# Shaping a minibinder against a bacterial HI0074 protein

Our target was a bacterial nucleotidyltransferase substrate binding protein of the HI0074 family. Its site was a mostly helical surface, where charged side chains lay among a few hydrophobic ones.

Here is the target: MDFDQFKKAIRRFEEMLNAYKDDNADRSDLEREAIQDSLVKRFEYSLEVAWKSCKRYLHEEGFAEAASGSPKSIIRLAGEAGIVGAVENWIRYINARQSTSHDYSAEKADQVLAVVEDFYGDVVDLYQALSGDTWA

And here is the starting minibinder, 69 residues long: SDDEEARLAELDRLFNELQTALHEASDFVRAVMAGDDDDDDDEETLNEFIRLEDAFLSILDRFMDVKNQ

Co-folded model of the target and the binder:
Amino acid sequence: MDFDQFKKAIRRFEEMLNAYKDDNADRSDLEREAIQDSLVKRFEYSLEVAWKSCKRYLHEEGFAEAASGSPKSIIRLAGEAGIVGAVENWIRYINARQSTSHDYSAEKADQVLAVVEDFYGDVVDLYQALSGDTWA
Amino acid sequence: SDDEEARLAELDRLFNELQTALHEASDFVRAVMAGDDDDDDDEETLNEFIRLEDAFLSILDRFMDVKNQ
Repeated sequence: MDFDQFKKAIRRFEEMLNAYKDDNADRSDLEREAIQDSLVKRFEYSLEVAWKSCKRYLHEEGFAEAASGSPKSIIRLAGEAGIVGAVENWIRYINARQSTSHDYSAEKADQVLAVVEDFYGDVVDLYQALSGDTWA
Repeated sequence: SDDEEARLAELDRLFNELQTALHEASDFVRAVMAGDDDDDDDEETLNEFIRLEDAFLSILDRFMDVKNQ
């Protein structure tokens, strides 16, 4: 399996997370909002690639139920298979993303921003588990 | 002055472009999340997301440049 696109998605998420964390007093409100919005989108995209990468991996490994699984069911199966260590965290990320699909942007952005640092650690761990590569 | 009127008009145009670019990137990600086709997480899909986000951020940069004149 090829994980280059997953790696690139995580790198772009990482870049915006670093920009968000390096917030300084001289940023305008528009710049701050743009960084937050980009971070939310990169979180959503990376989460989508993450669970679909799990789905493909588990299906290739012979887990037939992976072929029709939902995001949450795939994550639970990934936990059983040992490629995801903190299933409850991933359920939390999926729930935060579902909030962003309703266009109540300020409140849903806060829910995502509350989890982005934990998500970064967990998505890097998943990449390493699936690919066999070390994150550098 | 004529220069200030042009600057304010350009800011208004860039702000409208920014809103359009933001919605386009958001709509793309929403479509990716709604899709059932596993083919959609290939290199082409990521490159399109990158293109849409780079367009948004480029417009933001131009807006800030014009604002700070």

Picture two binder helices lying against that surface. At one end, binder Leu18, Leu60 and Phe63 gathered around target Leu30. In the middle, binder Phe49 rested against target Lys41, Arg42 and Tyr45.

Every structure and every effect on binding you will meet was computed, and none was measured. Each step made one or more replacements in the running best, which at first was the starting design.

## Step 1: Leu22Lys, Val29Thr and Glu43Phe

In the binder's first helix, Leu22 lay against target Asp37, and Val29 grazed target Lys41, Glu44 and Tyr45. In its second, Glu43 touched target Gln5.

The variant was predicted to bind far more weakly. Lys22 formed salt bridges with target Glu33 and Asp37, but Thr29 and Phe43 made only glancing contacts, and binder Leu18, Ala25 and Val32 lost their packing. The new charge pairs probably could not repay that loss.

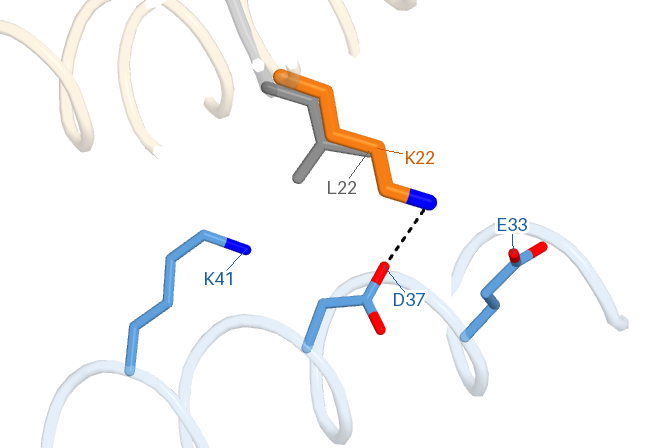
Leu22Lys beside target Glu33, Asp37 and Lys41, with the old side chain gray, the new one orange and target residues blue. Dashes in these pictures mark polar contacts in a single prediction; the text counts only contacts that most of the models share.

## Step 2: Met33Glu, Gly35Thr and Ile50Asp

Binder Met33, in the first helix, leaned on target Glu44, Glu48 and Arg97. In the binder's loop, Gly35 just reached target Lys52, while second-helix Ile50 met target Arg12.

Together, these replacements were expected to hurt badly, and the binder could not be placed reliably. An acid at position 33 may have been repelled by the target's glutamates, though that replacement was not tested alone.

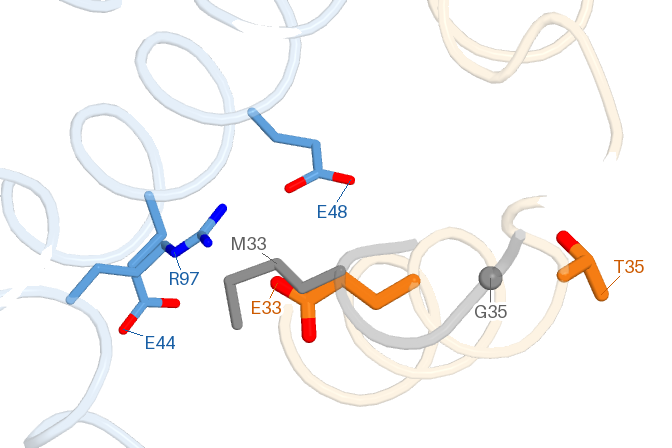
Met33Glu and Gly35Thr, with target Glu44, Glu48 and Arg97.

## Step 3: Glu43Asp, Thr45Tyr and Phe63Val

Follow the binder's second helix: Glu43 touched target Gln5, Thr45 met target Tyr45, and Phe63 covered target Leu30.

This combination was predicted to be severely damaging. With no trustworthy pose, we can only suspect that tyrosine crowded the target's ring, or that valine fell short of target Leu30.

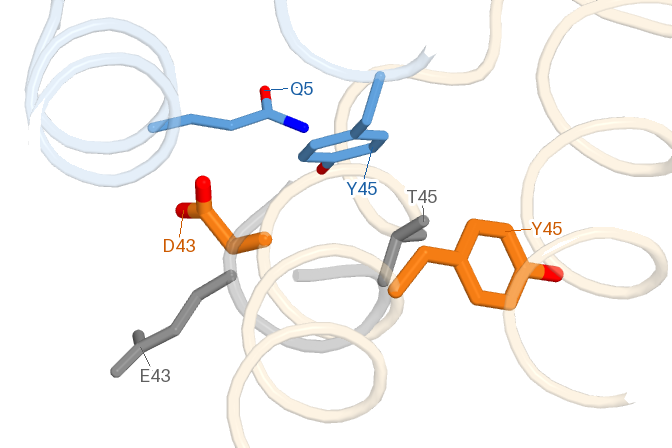
Binder replacements Glu43Asp and Thr45Tyr, with target Gln5 and Tyr45.

## Step 4: Ala25Trp, Glu53Gln and Asp54Gln

Binder Ala25, in the first helix, sat against target Lys41. On the second, Glu53 formed salt bridges with target Arg12 and Arg42 and a hydrogen bond to target Ser38, while Asp54 brushed target Arg12.

The result was expected to be a much weaker binder, and its placement was uncertain. Glutamine can make hydrogen bonds but lacks the charge that complements arginine. Either that loss or the bulk of tryptophan could have been responsible.

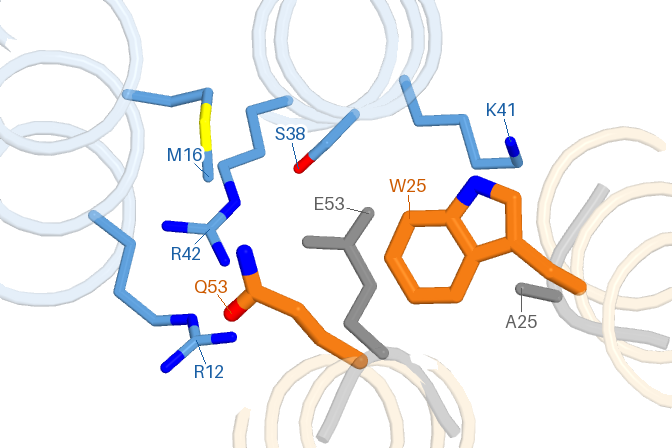
Glu53Gln and Ala25Trp laid onto the earlier design's pose, with target Arg12, Met16, Ser38, Lys41 and Arg42.

## Step 5: Met64Thr

Toward the end of the binder's second helix, Met64 rested on target Glu31.

This single replacement was expected to hurt greatly. Threonine made a hydrogen bond to that glutamate, and binder Leu46, Phe56 and Leu60 found new packing. However, binder Leu60 left target Leu30, binder Thr45 left target Tyr45, and binder Glu53 lost its salt bridge to target Arg12. Notice how far the changes spread: methionine may have helped seat the whole helix.

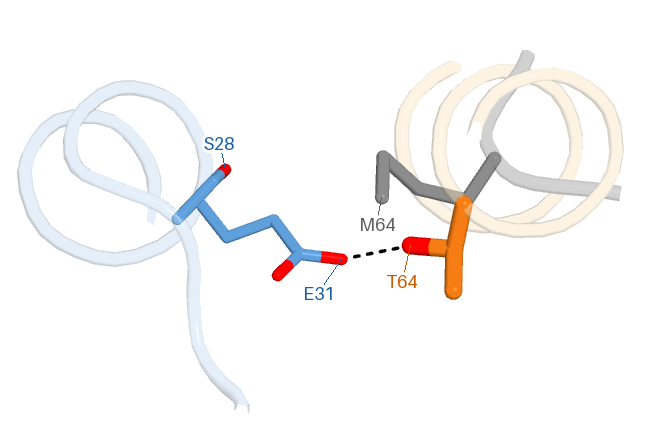
Met64Thr beside target Ser28 and Glu31.

## Step 6: Phe49Leu, Leu60Lys and Phe63Ser

On the same binder helix, Phe49 contacted target Lys41, Arg42 and Tyr45, while Leu60 and Phe63 shared target Leu30.

The design was predicted to bind much more weakly, and no dependable pose emerged. Shrinking the central side chain while making the distant hydrophobic patch polar plausibly removed two supports at once.

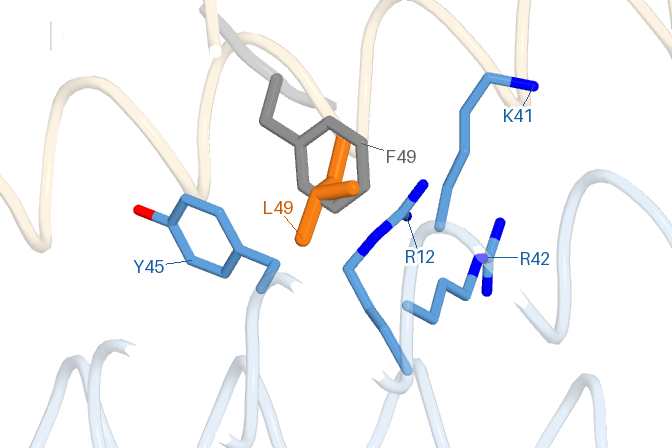
Phe49Leu superimposed on the earlier design's pose, with target Lys41, Arg42 and Tyr45.

## Step 7: Met33Ile

Back on the binder's first helix, the long, flexible Met33 touched target Glu44, Glu48 and Arg97.

Isoleucine was predicted to be advantageous, and this design became the running best. Ile33 kept the packing against target Glu48 and Arg97 but not Glu44, so the contacts do not explain the gain. Perhaps a less flexible hydrophobic side chain was easier to settle in place.

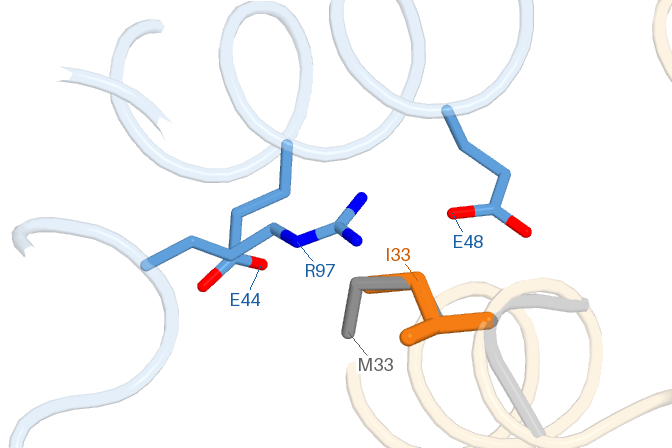
Met33Ile among target Glu44, Glu48 and Arg97.

## Step 8: Ile33Asp, Phe49Gln and Leu57Asp

Binder Ile33 now lay against target Glu48 and Arg97. On the second helix, Phe49 met target Lys41, Arg42 and Tyr45, and Leu57 skimmed target Arg42.

A far weaker binder was expected, with no clear placement. Three hydrophobic side chains had turned polar, which likely cost packing, and Asp33 may also have been repelled by target Glu48.

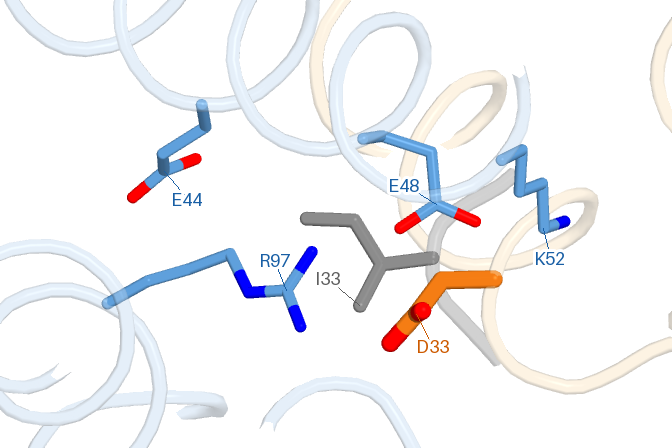
Ile33Asp with target Glu44, Glu48, Lys52 and Arg97.

## Step 9: Val32Lys, Asp38Val and Phe49Ile

Binder Val32 and Phe49 approached target Tyr45 from the first and second helices, with Phe49 also touching target Lys41 and Arg42. In the binder's loop, Asp38 made a salt bridge with target Lys55 and a backbone hydrogen bond to target Arg56.

The set was predicted to be highly damaging, and the pose was unresolved. Valine could not keep the salt bridge, and isoleucine, although hydrophobic, may have been a poor substitute for a flat ring.

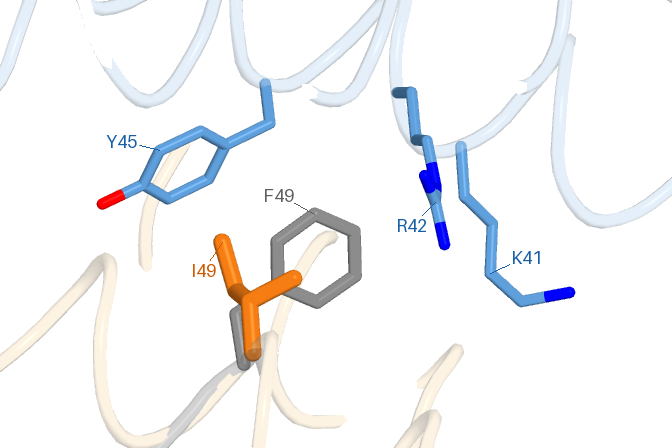
Phe49Ile laid onto the earlier design's pose, with target Lys41, Arg42 and Tyr45.

## Step 10: Ser26Trp, Asp42Trp and Glu43Tyr

Binder Ser26, in the first helix, hydrogen-bonded to target Lys41. Early in the second, Asp42 grazed target Gln5 and Glu43 rested against it.

With three new aromatic residues, the design was predicted to bind far more weakly. Trp26 met target Lys41, Glu44 and Tyr45, hydrogen-bonding to the glutamate. Trp42 reached target Val49 and Lys52, and Tyr43 touched target Gln5 and Val49. But the binder shifted, gaining other contacts while its Leu22, Ala25 and Val32 lost their packing. The added bulk probably displaced a better fit.

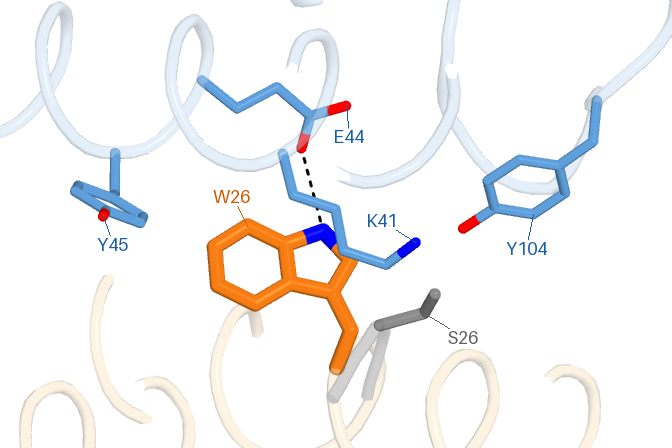
Ser26Trp with target Lys41, Glu44, Tyr45 and Tyr104.

## Step 11: Ile33His, Leu57Ala and Met64His

Here binder Ile33 contacted target Glu48 and Arg97. On the other helix, Leu57 lightly touched target Arg42 and Met64 lay on target Glu31.

These replacements were expected to hurt substantially, leaving no reliable pose. Positions 33 and 64 had each mattered alone, so a polar ring at either might have disturbed the packing.

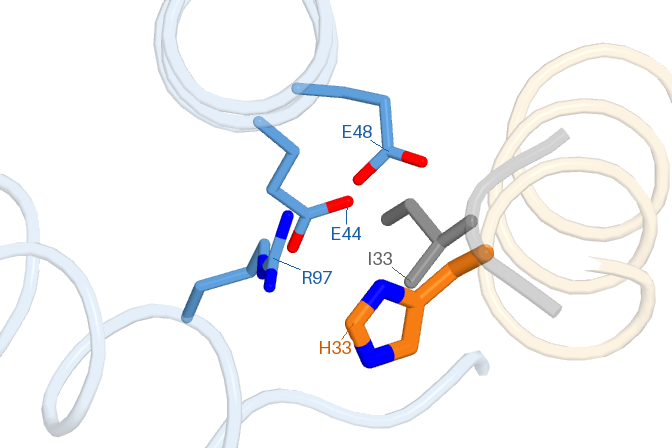
Ile33His beside target Glu44, Glu48 and Arg97.

## Step 12: Ile33Ala, Glu53Asp and Phe63Ser

This step spanned the interface. Binder Ile33 met target Glu48 and Arg97, binder Glu53 engaged target Arg12, Ser38 and Arg42, and binder Phe63 touched target Leu30.

The variant was expected to be a much weaker binder and could not be positioned with confidence. Aspartate preserved the charge, so lost hydrophobic bulk at positions 33 and 63 seemed the likelier cause.

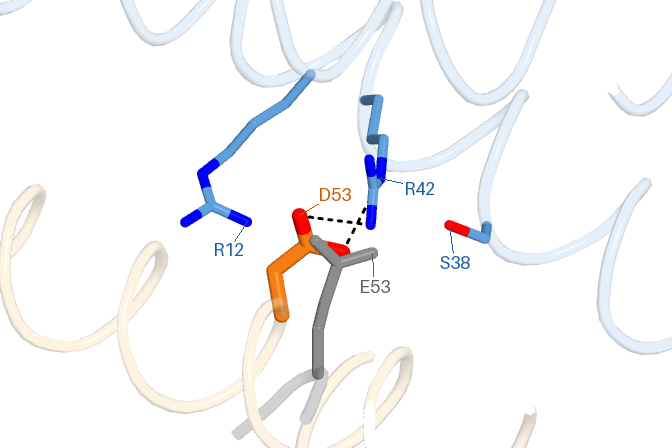
Glu53Asp with target Arg12, Ser38 and Arg42.

## Step 13: Asp42Glu

At the start of the binder's second helix, Asp42 made only faint contact with target Gln5.

The replacement was predicted to be tolerated, with essentially no change, and the running best stayed as it was. The longer Glu42 packed against target Gln5 and formed a salt bridge with target Arg56. Such surface charge pairs compete with water, which may be why this one added so little.

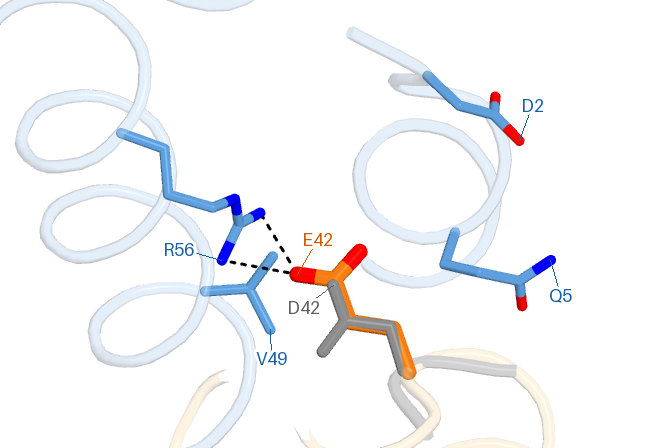
Asp42Glu with target Asp2, Gln5, Val49 and Arg56.

## Step 14: Ile33Glu, Gly35Asn and Ile50Ala

Binder Ile33 rested on target Glu48 and Arg97, loop residue Gly35 skimmed target Lys52, and second-helix Ile50 leaned on target Arg12.

The prediction was that this design would bind much more weakly, with no settled pose. Once again, an acid near target Glu48 came with less hydrophobic bulk beside target Arg12, and either could have contributed.

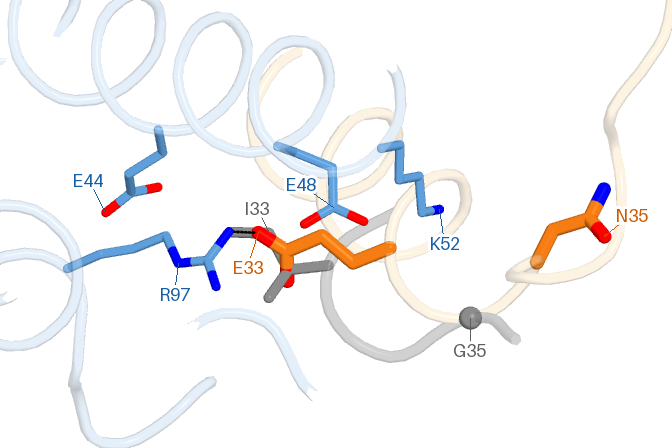
Ile33Glu and Gly35Asn, with target Glu44, Glu48, Lys52 and Arg97.

## Step 15: Asp42Glu, Leu46Phe and Glu53Asp

All three sat on the binder's second helix. Asp42 grazed target Gln5. Leu46 touched target Lys8 and Tyr45, with a backbone hydrogen bond to the tyrosine. Glu53 paired with target Arg12 and Arg42 and hydrogen-bonded to target Ser38.

This design was predicted to bind more tightly and became the running best. Phe46 kept leucine's contacts and also reached target Ala9 and Arg12. Asp53 held target Ser38 and Arg42 but gave up Arg12, while Glu42 met target Gln5 and paired with target Arg56. Elsewhere, binder Asp54 gained a salt bridge to target Arg42, and binder Leu60 added packing against target Glu31 and Ala34.

Where did the gain come from? Asp42Glu had changed little alone, so the broader ring, the shorter acid or the combination may have improved the fit. We cannot separate them.

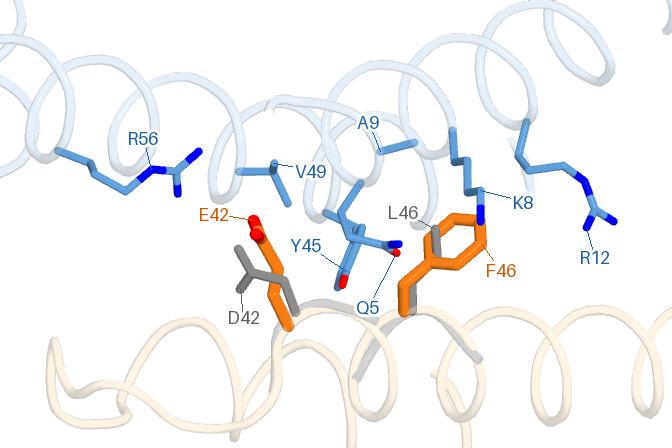
Leu46Phe and Asp42Glu, with target Gln5, Lys8, Ala9, Arg12, Tyr45, Val49 and Arg56.

## Step 16: Phe15Val, Phe49Ala and Lys67Ala

Binder Phe15, in the first helix, brushed target Leu30. In the second, Phe49 lay against target Lys41, Arg42 and Tyr45, and Lys67 just reached target Ser28.

The trio was predicted to be very damaging, and no credible placement was found. Because the other two residues were peripheral, losing the Phe49 ring was the most plausible cause.

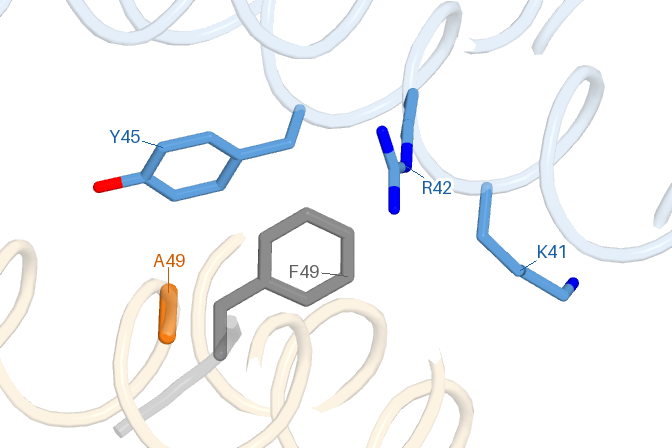
Phe49Ala beside target Lys41, Arg42 and Tyr45.

## What the predictions favored

The overall best came from step 15, carrying Met33Ile, Asp42Glu, Leu46Phe and Glu53Asp. It was predicted to bind far more tightly than the starting design.

Here is its sequence: SDDEEARLAELDRLFNELQTALHEASDFVRAVIAGDDDDDDEEETFNEFIRLDDAFLSILDRFMDVKNQ

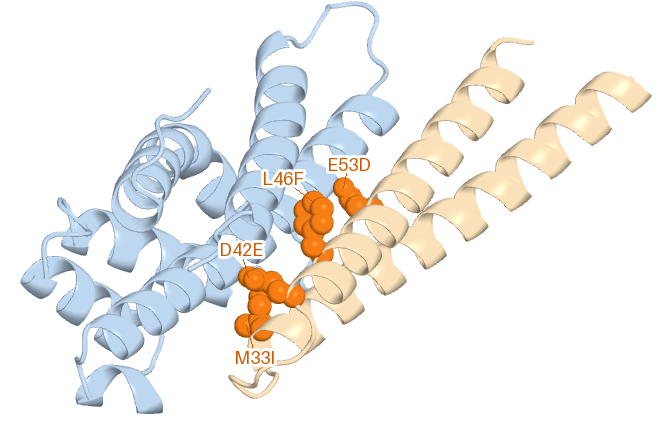
The final complex, with the target pale blue, the binder pale orange and side chains that differ from the start as orange spheres.

So what did this target want? The predictions favored an interface carried mainly by the binder's second helix, with aromatic rings at positions 46 and 49 against target Tyr45 and the long side chains of nearby lysines and arginines. Acids at binder positions 53 and 54 complemented target Arg42 and Arg12, while the salt bridge from position 42 seemed optional.

They also favored hydrophobic support on both sides of that center. On one side, isoleucine at binder position 33 was preferred to methionine. On the other, binder Leu18, Leu60 and Phe63 surrounded target Leu30, and methionine at binder position 64 was strongly preferred to threonine. The preferences at 33 and 64 were the clearest, because each was tested alone.

The other warnings came from combined replacements, so hold them more loosely. The predictions disfavored designs with an acidic, polar or tiny residue at binder position 33, those without the ring at 49 or 63, and those with less hydrophobic bulk at 50. They also went against tryptophan at 25 or 26. Above all, they favored keeping the existing packing over trading it for new contacts.